# A nanobody against the helix and strands of 4a-hydroxytetrahydrobiopterin dehydratase

This site asks a binder to do two kinds of chemistry at once. It offers a helix with small nonpolar patches among polar side chains, and beside it a loop and strands with exposed backbone groups. Covering the nonpolar patches releases water, but each polar group buried along the way needs a new hydrogen-bonding partner.

The target is 4a-hydroxytetrahydrobiopterin dehydratase from an unclassified Ferrovum: MTQLLPLTDQDIAQALSQTLNNWSYVSQRLIRKWHTKNWLESMAVVNQISIIAEKEQHHPNLTIKYSEVIVELYTHDINAITRLDVILADAIEKDIQGIIN

The starting binder is a 120-residue nanobody: QVQLQESGGGLVQPGGSLRLSCAASGSISSDDVYGWYRQTPGNQRELVATIDDEGSTLYADSLKGRFTISRENAENTVYLQMNSLKPEDTAIYYCKYSDLDDPEDIYNYWGQGTQVTVSS

Predicted structure:
């Protein structure tokens, strides 16, 4: 079993410099928000995130609203950000950027 | 909408100091995050520092101790104090504003950048 370790501030800053520069670090969480046109687009985004999360075997907290989707990532078992959160965030950002206009 | 205006860049000798400012105006919320990024030609932007609405900060490791981010909420302004500047700090510095509560079309806002040049 792979041991889950909290990322250092340096690790998180590096992630935010690269593909995650549209994500925010707030209260030991990675946060991303997308504006959507309507409920159906919000559901489409969430469904795609759900597919990615199952593939990565790591799952975010999601908030779905009529015109926005909010993704919050951390590793619940240790209450910290781990490499699993960064890997999932990166996969989500790459895939959802192609869907949202 | 949010507008960001950076200032304070310029030419400085190695070992010198600069203070960058970024004033935000428009639809400013209370649940927000400011950041500073920098970019050299041919490279990706890199994070310098972030500061959230509670004052909690994150710094790139190589810059910790030389650079300090701070914010003045009454003026919707974020600052970057840069000390002990080195030629490798030469870059365009960008302000970033992220609104976690705003239901508007754009979540992340970027400034136009201010040039910092540290002569060798």
């Amino acid at each position: 079993m792979t041991q889950l370790l909290p990322l250092t501030d340096q690790d998180i800053a590096q992630a935010l410099s690269q593909t995650l520069n549209n994500w925010s670090y707030v209260s030991q969480r990675l946060i991303r928000k997308w504006h959507t046109k309507n409920w159906l687009e919000s559901m489409a985004v969430v469904n795609q995130i759900s597919i990615i999360a199952e593939k990565e075997q790591h799952h975010p907290n999601l908030t779905i609203k009529y015109s926005e989707v909010i993704v919050e990532l951390y590793t619940h078992d240790i209450n910290a950000i781990t490499r699993l959160d960064v890997i999932l965030a990166d996969a989500i950002e790459k895939d959802i950027q192609g869907i949202i206009n | 909408q949010v507008q960001l205006q950076e200032s304070g860049g310029g030419l400085v000798q190695p070992g010198g100091s600069l203070r960058l400012s970024c004033a935000a105006s428009g639809s400013i919320s209370s649940d927000d995050v400011y950041g500073w990024y920098r970019q050299t030609p041919g490279n990706q932007r890199e994070l310098v520092a972030t500061i959230d609405d509670e004052g909690s900060t994150l710094y790139a490791d190589s810059l910790k101790g030389r650079f300090t981010i701070s914010r003045e909420n009454a003026e919707n302004t974020v600052y970057l104090q840069m000390n002990s500047l080195k030629p490798e700090d030469t870059a365009i510095y960008y302000c970033k504003y992220s609104d976690l509560d705003d239901p508007e079309d754009i979540y992340n806002y970027w400034g136009q950048g201010t040039q910092v040049t540290v002569s060798s």

All structures and outcomes here are model predictions, and none has been checked by experiment. Numbering is sequential along each chain and follows no antibody scheme. A script chooses the mutations and applies them to the parent sequence, meaning the best design so far.

At the start, the binder's framework and CDR2 lie against the target helix, while CDR3 runs along the target's Asn21–Trp23 loop and the neighboring strands.

## CDR2 and the base of CDR3

L58P/N108K is predicted to weaken binding and is not kept. Binder Leu58, in CDR2, rests against target Asp9, Ile12, Ala13 and Tyr25, and binder Asn108, in CDR3, hydrogen-bonds to the backbone of target Asn22. The mutant has no reliable modelled position. Proline may distort the binder's strand and lysine cannot reproduce an amide's bonding, but their effects cannot be separated.

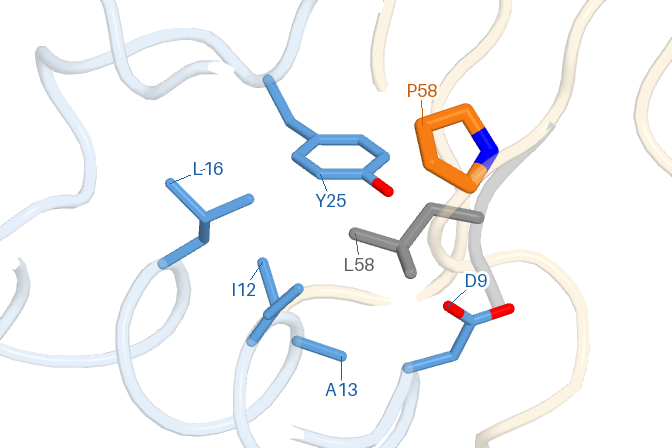
L58P is overlaid on the parent pose near target Asp9, Ile12, Ala13 and Tyr25, with the old side chain gray, the new one orange and target residues blue. The close-ups each come from a single predicted structure, whose polar contacts are dashed; the text follows the consensus of the predictions, so the two can differ.

E54G/Y107G comes out ahead in the prediction and becomes the parent sequence. CDR2 position 54 makes no lasting contact in either form. Binder Tyr107 hydrogen-bonds to target Ser24 and leans on Lys33, and glycine gives this up. Binder Asp105 and Trp110 also lose their packing against target His35 and Asn21, respectively. In exchange, binder Val33 meets target Ser24, and binder Asp52 reaches target Val26 and the Ser27 backbone. This suggests that the binder settles differently on the strands, through either glycine or both.

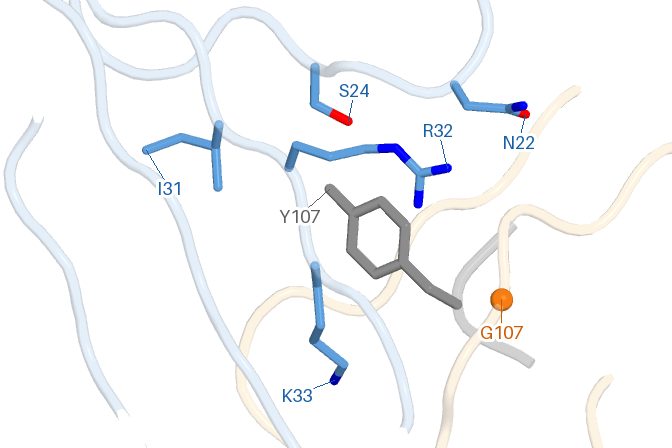
Y107G is shown with target Asn22, Ser24, Ile31, Arg32 and Lys33.

## The CDR loops across the helix and strand face

With D99N/L100H/P103T/N108A, the modelled interface deteriorates sharply, and no dependable complex emerges. In the parent, binder Leu100 covers target Val26 and Ile31, the backbone of binder Asp99 bonds to target Lys33, and binder Pro103 grazes the surface. Histidine puts a polar ring at a nonpolar patch, and alanine removes the amide facing target Asn22. Either could be costly.

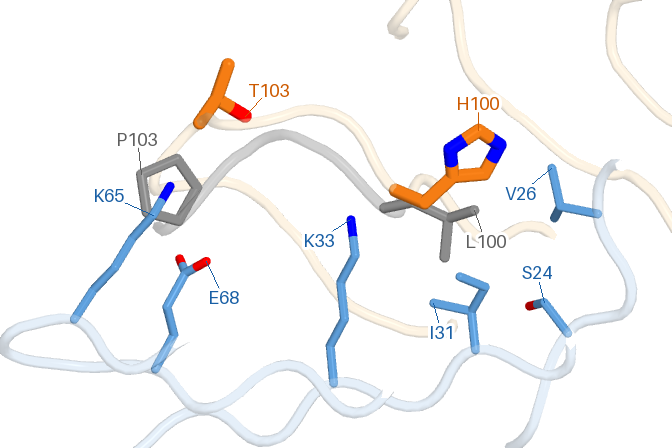
L100H and P103T are shown with target Val26, Ile31, Lys33 and Glu68.

S56K/L58Y/D105G/I106F is computed to be strongly unfavorable. Binder Ser56, Asp105 and Ile106 only brush target Tyr25, Lys33 and His35, respectively, so Leu58 is the one closely packed residue replaced. Tyrosine may be too bulky for its place beside the helix, although the mutant's placement is too uncertain to confirm this.

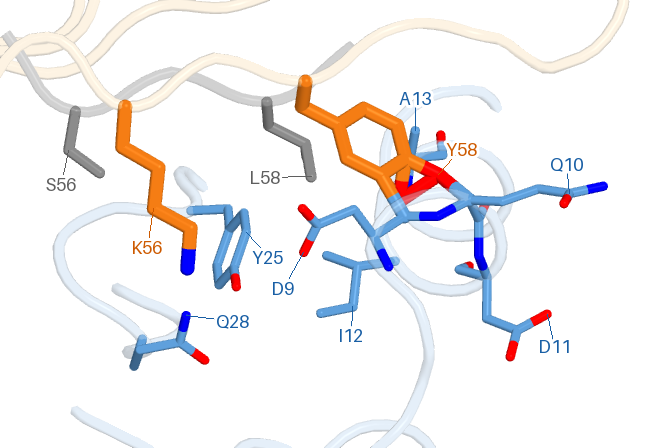
L58Y and S56K appear beside target Asp9, Ile12, Ala13 and Tyr25.

S56R/K96R/L100I/I106V falls far behind in the prediction, with no settled binding mode. Binder Lys96 donates hydrogen bonds to the backbone of target Asn21 and Trp23. Arginine keeps the charge but changes the reach and geometry of the donor, while isoleucine reshapes the side chain over target Val26 and Ile31. Shape may matter here even when chemical class is preserved, though the peripheral mutations at 56 and 106 could also contribute.

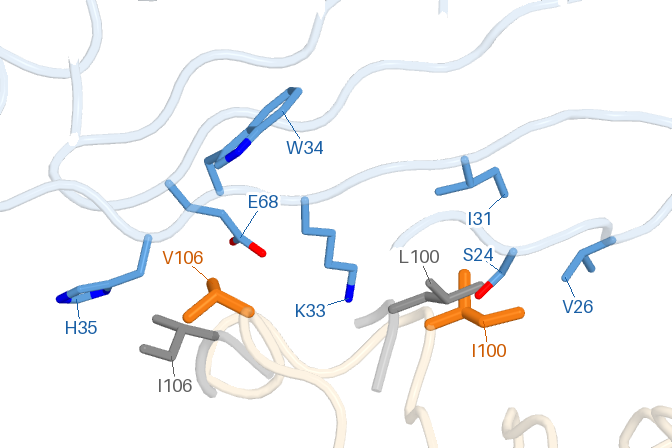
L100I and I106V are drawn with target Val26, Ile31, Lys33 and His35.

L100W/I106S leaves predicted binding about unchanged, so the parent sequence stays. Binder Trp100 covers target Val26 and Ile31 as leucine does, and binder Ser106 sits against target His35, which isoleucine only skims. The nonpolar patch apparently has room for a large aromatic ring, with no net benefit in this pairing.

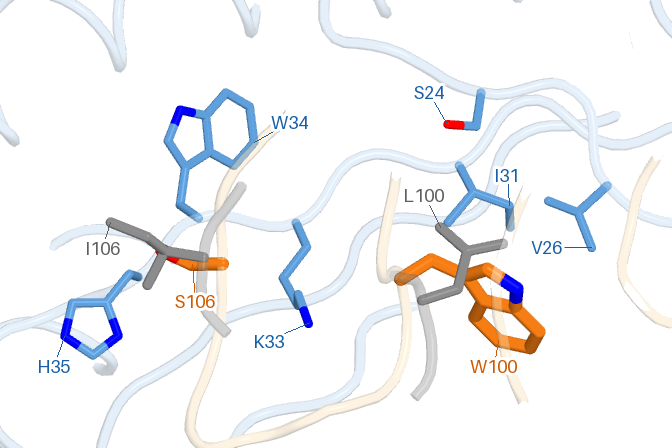
L100W and I106S are shown with target Val26, Ile31 and His35.

T50S/D52T/I106L/N108F is predicted to weaken binding greatly, and the mutant cannot be placed with confidence. Binder Thr50 and Ile106 are marginal contacts, whereas binder Asp52 bonds to the target Ser27 backbone and binder Asn108 to both backbone and side chain of target Asn22. Phenylalanine has no side-chain group to replace those bonds to Asn22, which is one plausible cause.

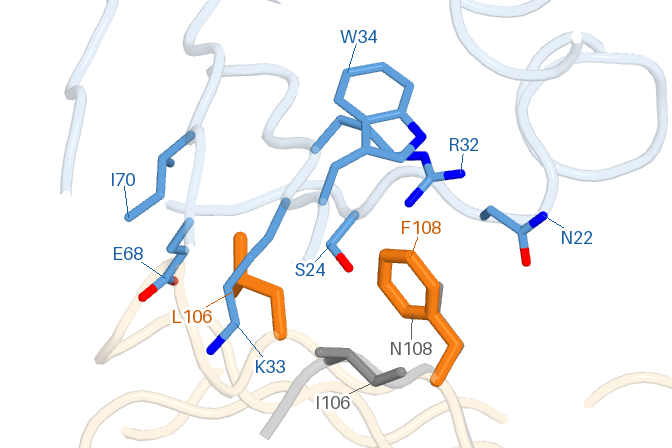
N108F and I106L are overlaid on the parent pose near target Asn22, Ser24, Arg32 and Lys33.

The modelled interface also deteriorates severely with L100H/P103L, which yields no trustworthy pose. Histidine again replaces the leucine over target Val26 and Ile31. Binder Pro103 has only glancing contact with target His35, Ser67 and Glu68, but its ring restricts the CDR3 backbone. Poorer nonpolar coverage, a looser loop or both could be responsible.

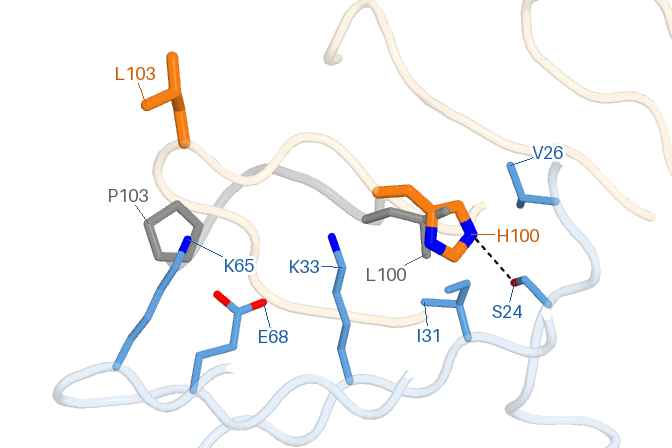
L100H and P103L appear with target Val26, Ile31, Lys65 and Glu68.

S56L/L58V comes out far behind in the prediction and lacks a well-defined position on the target. Valine is nonpolar but shorter than leucine, and may not span the gap between the target helix and Tyr25. The other mutation puts a greasy side chain where binder Ser56 hardly reaches that tyrosine, and may carry its own cost.

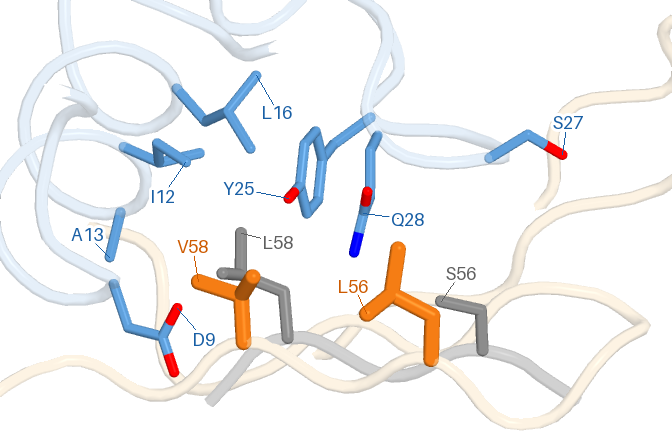
L58V and S56L are shown with target Asp9, Ile12, Ala13 and Tyr25.

T50G/D101Q is computed to be highly unfavorable, with no credible docked arrangement. Binder Thr50 just reaches target Tyr25, and binder Asp101 just reaches target Lys33, so direct contacts do not explain the loss. Glycine may loosen the strand supporting CDR2, and glutamine removes a negative charge near the lysine.

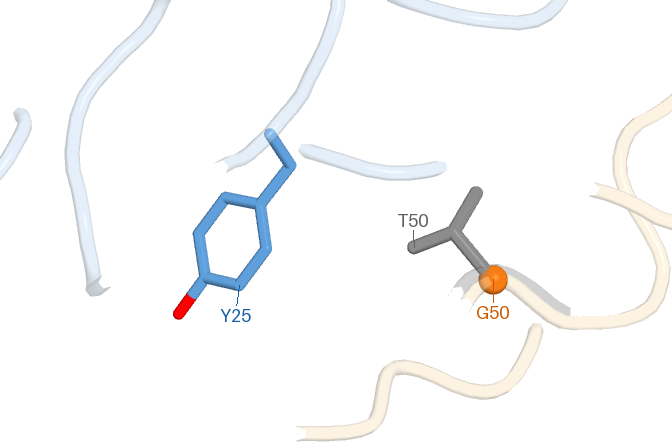
T50G is overlaid on the parent pose beside target Tyr25.

## The tip of CDR3

D101E/D105S is predicted to strengthen binding and is carried forward as the parent sequence. Both positions remain in light contact with target Lys33, and binder Ser105 now also brushes target His35. The larger changes lie elsewhere: binder Pro103 gains a backbone hydrogen bond to target Ser67 and packing against Glu68, while binder Leu58 loses contact with target Ala13. The pair probably acts indirectly, by shifting how the loop tip sits.

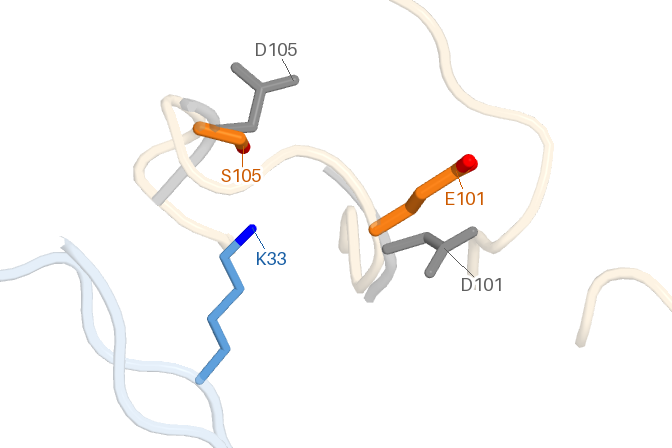
D105S and D101E are shown with target Lys33.

With P103E/S105N, the modelled interface deteriorates markedly. In the parent, binder Pro103 bonds through its backbone to target His35 and Ser67 and rests on Glu68. Glutamate retains only a faint contact with Glu68. Binder Asn105 has no steady partner, and binder Asp99 loses its backbone bond to target Lys33, although binder Leu100 gains packing against target Val26. Lost rigidity and repulsion between the glutamates are both reasonable explanations.

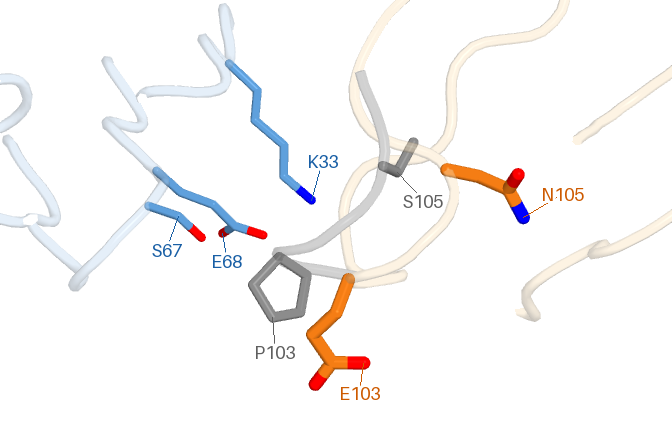
P103E and S105N are drawn with target Lys33, Ser67 and Glu68.

## The flanks of CDR3 and the neighboring CDRs

D52R/S98D/G107R/N108D is predicted to weaken binding substantially, leaving no reliable complex to inspect. Binder Asp52 lies lightly against target Val26 and Ser27, and binder Gly107 against target Lys33. Binder Ser98 and Asn108 hydrogen-bond to target Ser24 and the Asn22 backbone, respectively. Every mutation changes a charge. Arg107 may be repelled by the target lysine, and Asp108 lacks the amide's hydrogen-bond donor.

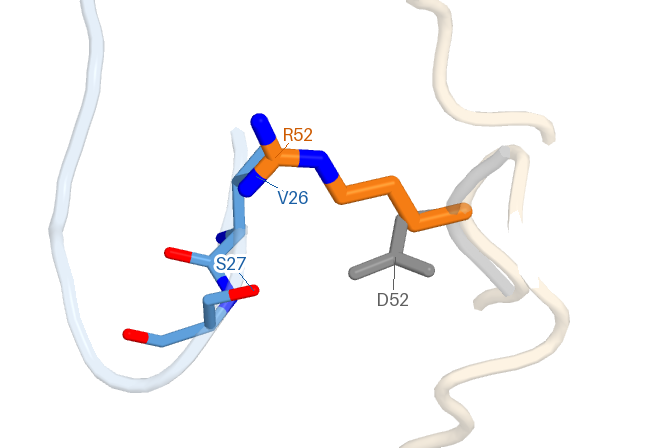
D52R is overlaid on the parent pose near target Val26 and Ser27.

V33T/G107W comes out behind in the prediction. Where glycine scarcely meets the target, binder Trp107 lies across target Ser24, Ile31, Arg32 and Lys33 and bonds to the Asn22 backbone. Binder Asn108 gains a bond to that asparagine too. However, CDR1 Thr33 trades valine's packing against target Ser24 for a slight touch on Val26, and binder Pro103 loses its packing against target Glu68. These losses may outweigh the tryptophan's new contacts.

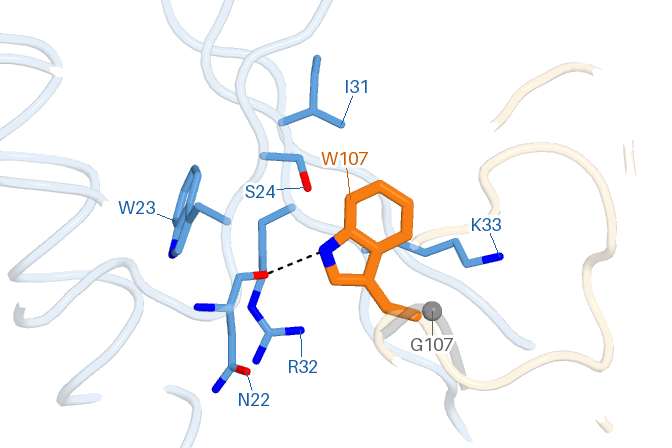
G107W is shown with target Asn22, Ser24, Ile31, Arg32 and Lys33.

D52G/L58F is computed to be very unfavorable, and its orientation on the target is unresolved. Binder Leu58 fits against target Asp9, Ile12 and Tyr25, where a rigid phenyl ring may be hard to accommodate. Glycine also removes the binder side chain near target Val26 and Ser27 and could make CDR2 more mobile.

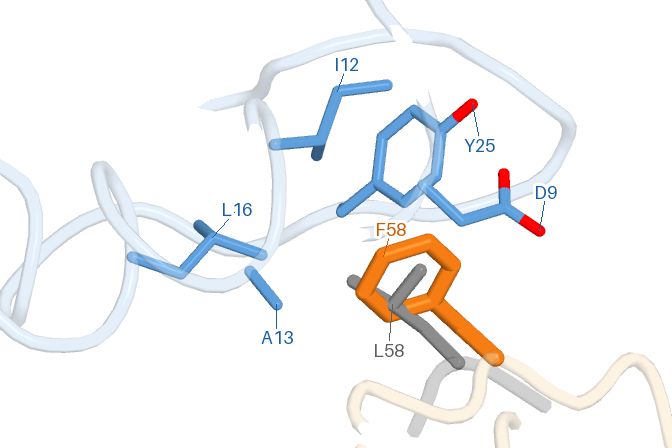
L58F appears among target Asp9, Ile12, Ala13, Leu16 and Tyr25.

D99T/E104S ends up far behind in the prediction, without a convincing pose. Binder Asp99 bonds to target Lys33 through its backbone, which threonine could in principle also do, and binder Glu104 only grazes target His35. The contacts offer little explanation, though the loop's shape or its lost negative charge may matter.

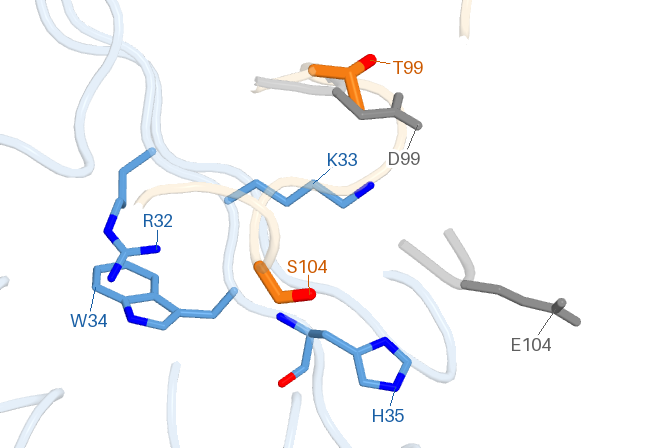
E104S and D99T are overlaid on the parent pose near target Arg32, Lys33, Trp34 and His35.

For I106V/N108Y, the modelled interface deteriorates steeply and no clear binding mode remains. Valine trims a binder residue that hardly meets target His35. Tyrosine replaces the compact amide bonded to the target Asn22 backbone with a large ring, which seems the likelier cause.

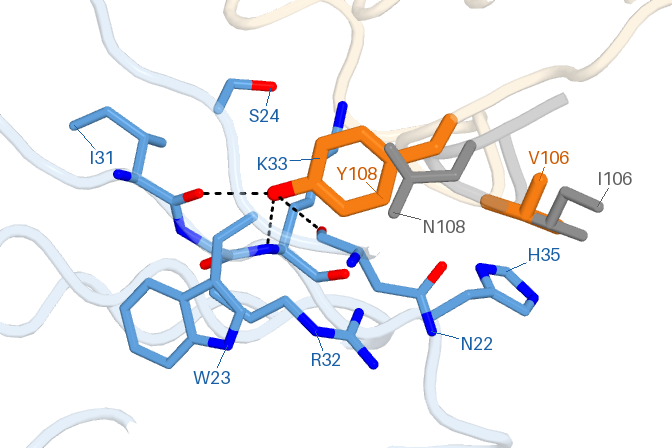
N108Y and I106V are shown with target Asn22, Ser24, Lys33 and His35.

S98D/I106E/G107W/N108Q is computed to be favorable and becomes the parent sequence. Binder Asp98 keeps the hydrogen bond to target Ser24 and adds packing there, while binder Gln108 preserves the bond to the target Asn22 backbone. Binder Trp107 spreads over target Trp23, Ser24, Arg32 and Lys33 and bonds to the Lys33 backbone. The backbone of binder Leu100 also gains a bond to that lysine, while binder Glu106 has no persistent contact.

In return, binder Tyr37 and Lys96 lose their bonds to the backbone of target Leu16 and Trp23, respectively, and binder Leu100 leaves target Ile31. Asp98 and Trp107 each also occur in a losing mutant, so the gain can only be assigned to the combination.

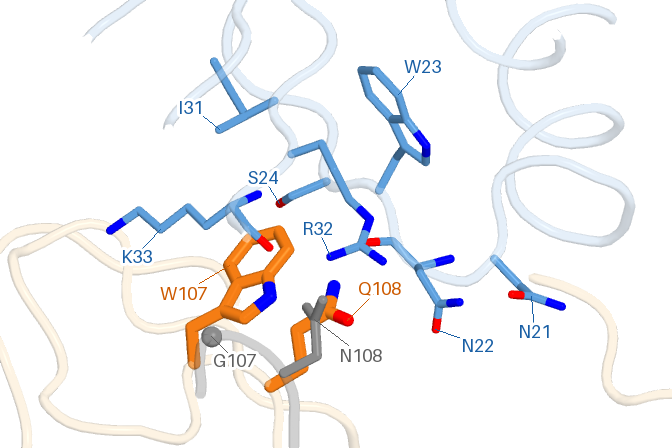
G107W and N108Q are shown with target Asn22, Trp23, Ser24, Arg32 and Lys33.

## The whole interface

The best design carries E54G/S98D/D101E/D105S/I106E/Y107W/N108Q. It comes out far ahead of the starting nanobody in the prediction, and its interface is modelled with confidence.

Its sequence is: QVQLQESGGGLVQPGGSLRLSCAASGSISSDDVYGWYRQTPGNQRELVATIDDGGSTLYADSLKGRFTISRENAENTVYLQMNSLKPEDTAIYYCKYDDLEDPESEWQYWGQGTQVTVSS

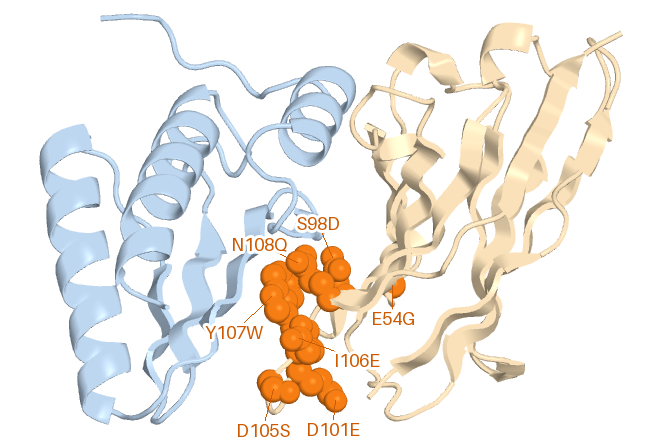
The final complex is shown with the target pale blue, the binder pale orange and the side chains that differ from the start as orange spheres.

At the target helix, the predictions favor aliphatic packing. Binder Leu47 covers target Ala13 and Leu16 and bonds through its backbone to Ser17, with binder Asp61 nearby against target Gln10. Binder Leu58 bridges target Asp9, Ile12 and Tyr25. Mutants with proline, valine or an aromatic ring at 58 all fall behind, though each carries other mutations.

At the target loop and adjoining strand, they favor well-placed hydrogen-bonding groups: binder Lys96 for the target Asn21 backbone, serine or aspartate at 98 for target Ser24, and binder Asp52 for target Ser27. Position 108 does best with a neutral amide, asparagine or glutamine, facing target Asn22.

Across the strands, they favor leucine or tryptophan at binder position 100 over target Val26, backbone bonds from binder residues 99 and 100 to target Lys33, and binder Pro103 against target Glu68. Tryptophan at 107 supplies broad contact, but whether the design benefits depends on the accompanying mutations.

The patterns to avoid, all inferred from combined mutations, are replacing binder Asp52, Leu58, Asp99 or Pro103, putting histidine at 100, and losing the amide at 108. Lightly contacting positions also deserve care, since changes there accompany both predicted gains and large predicted losses.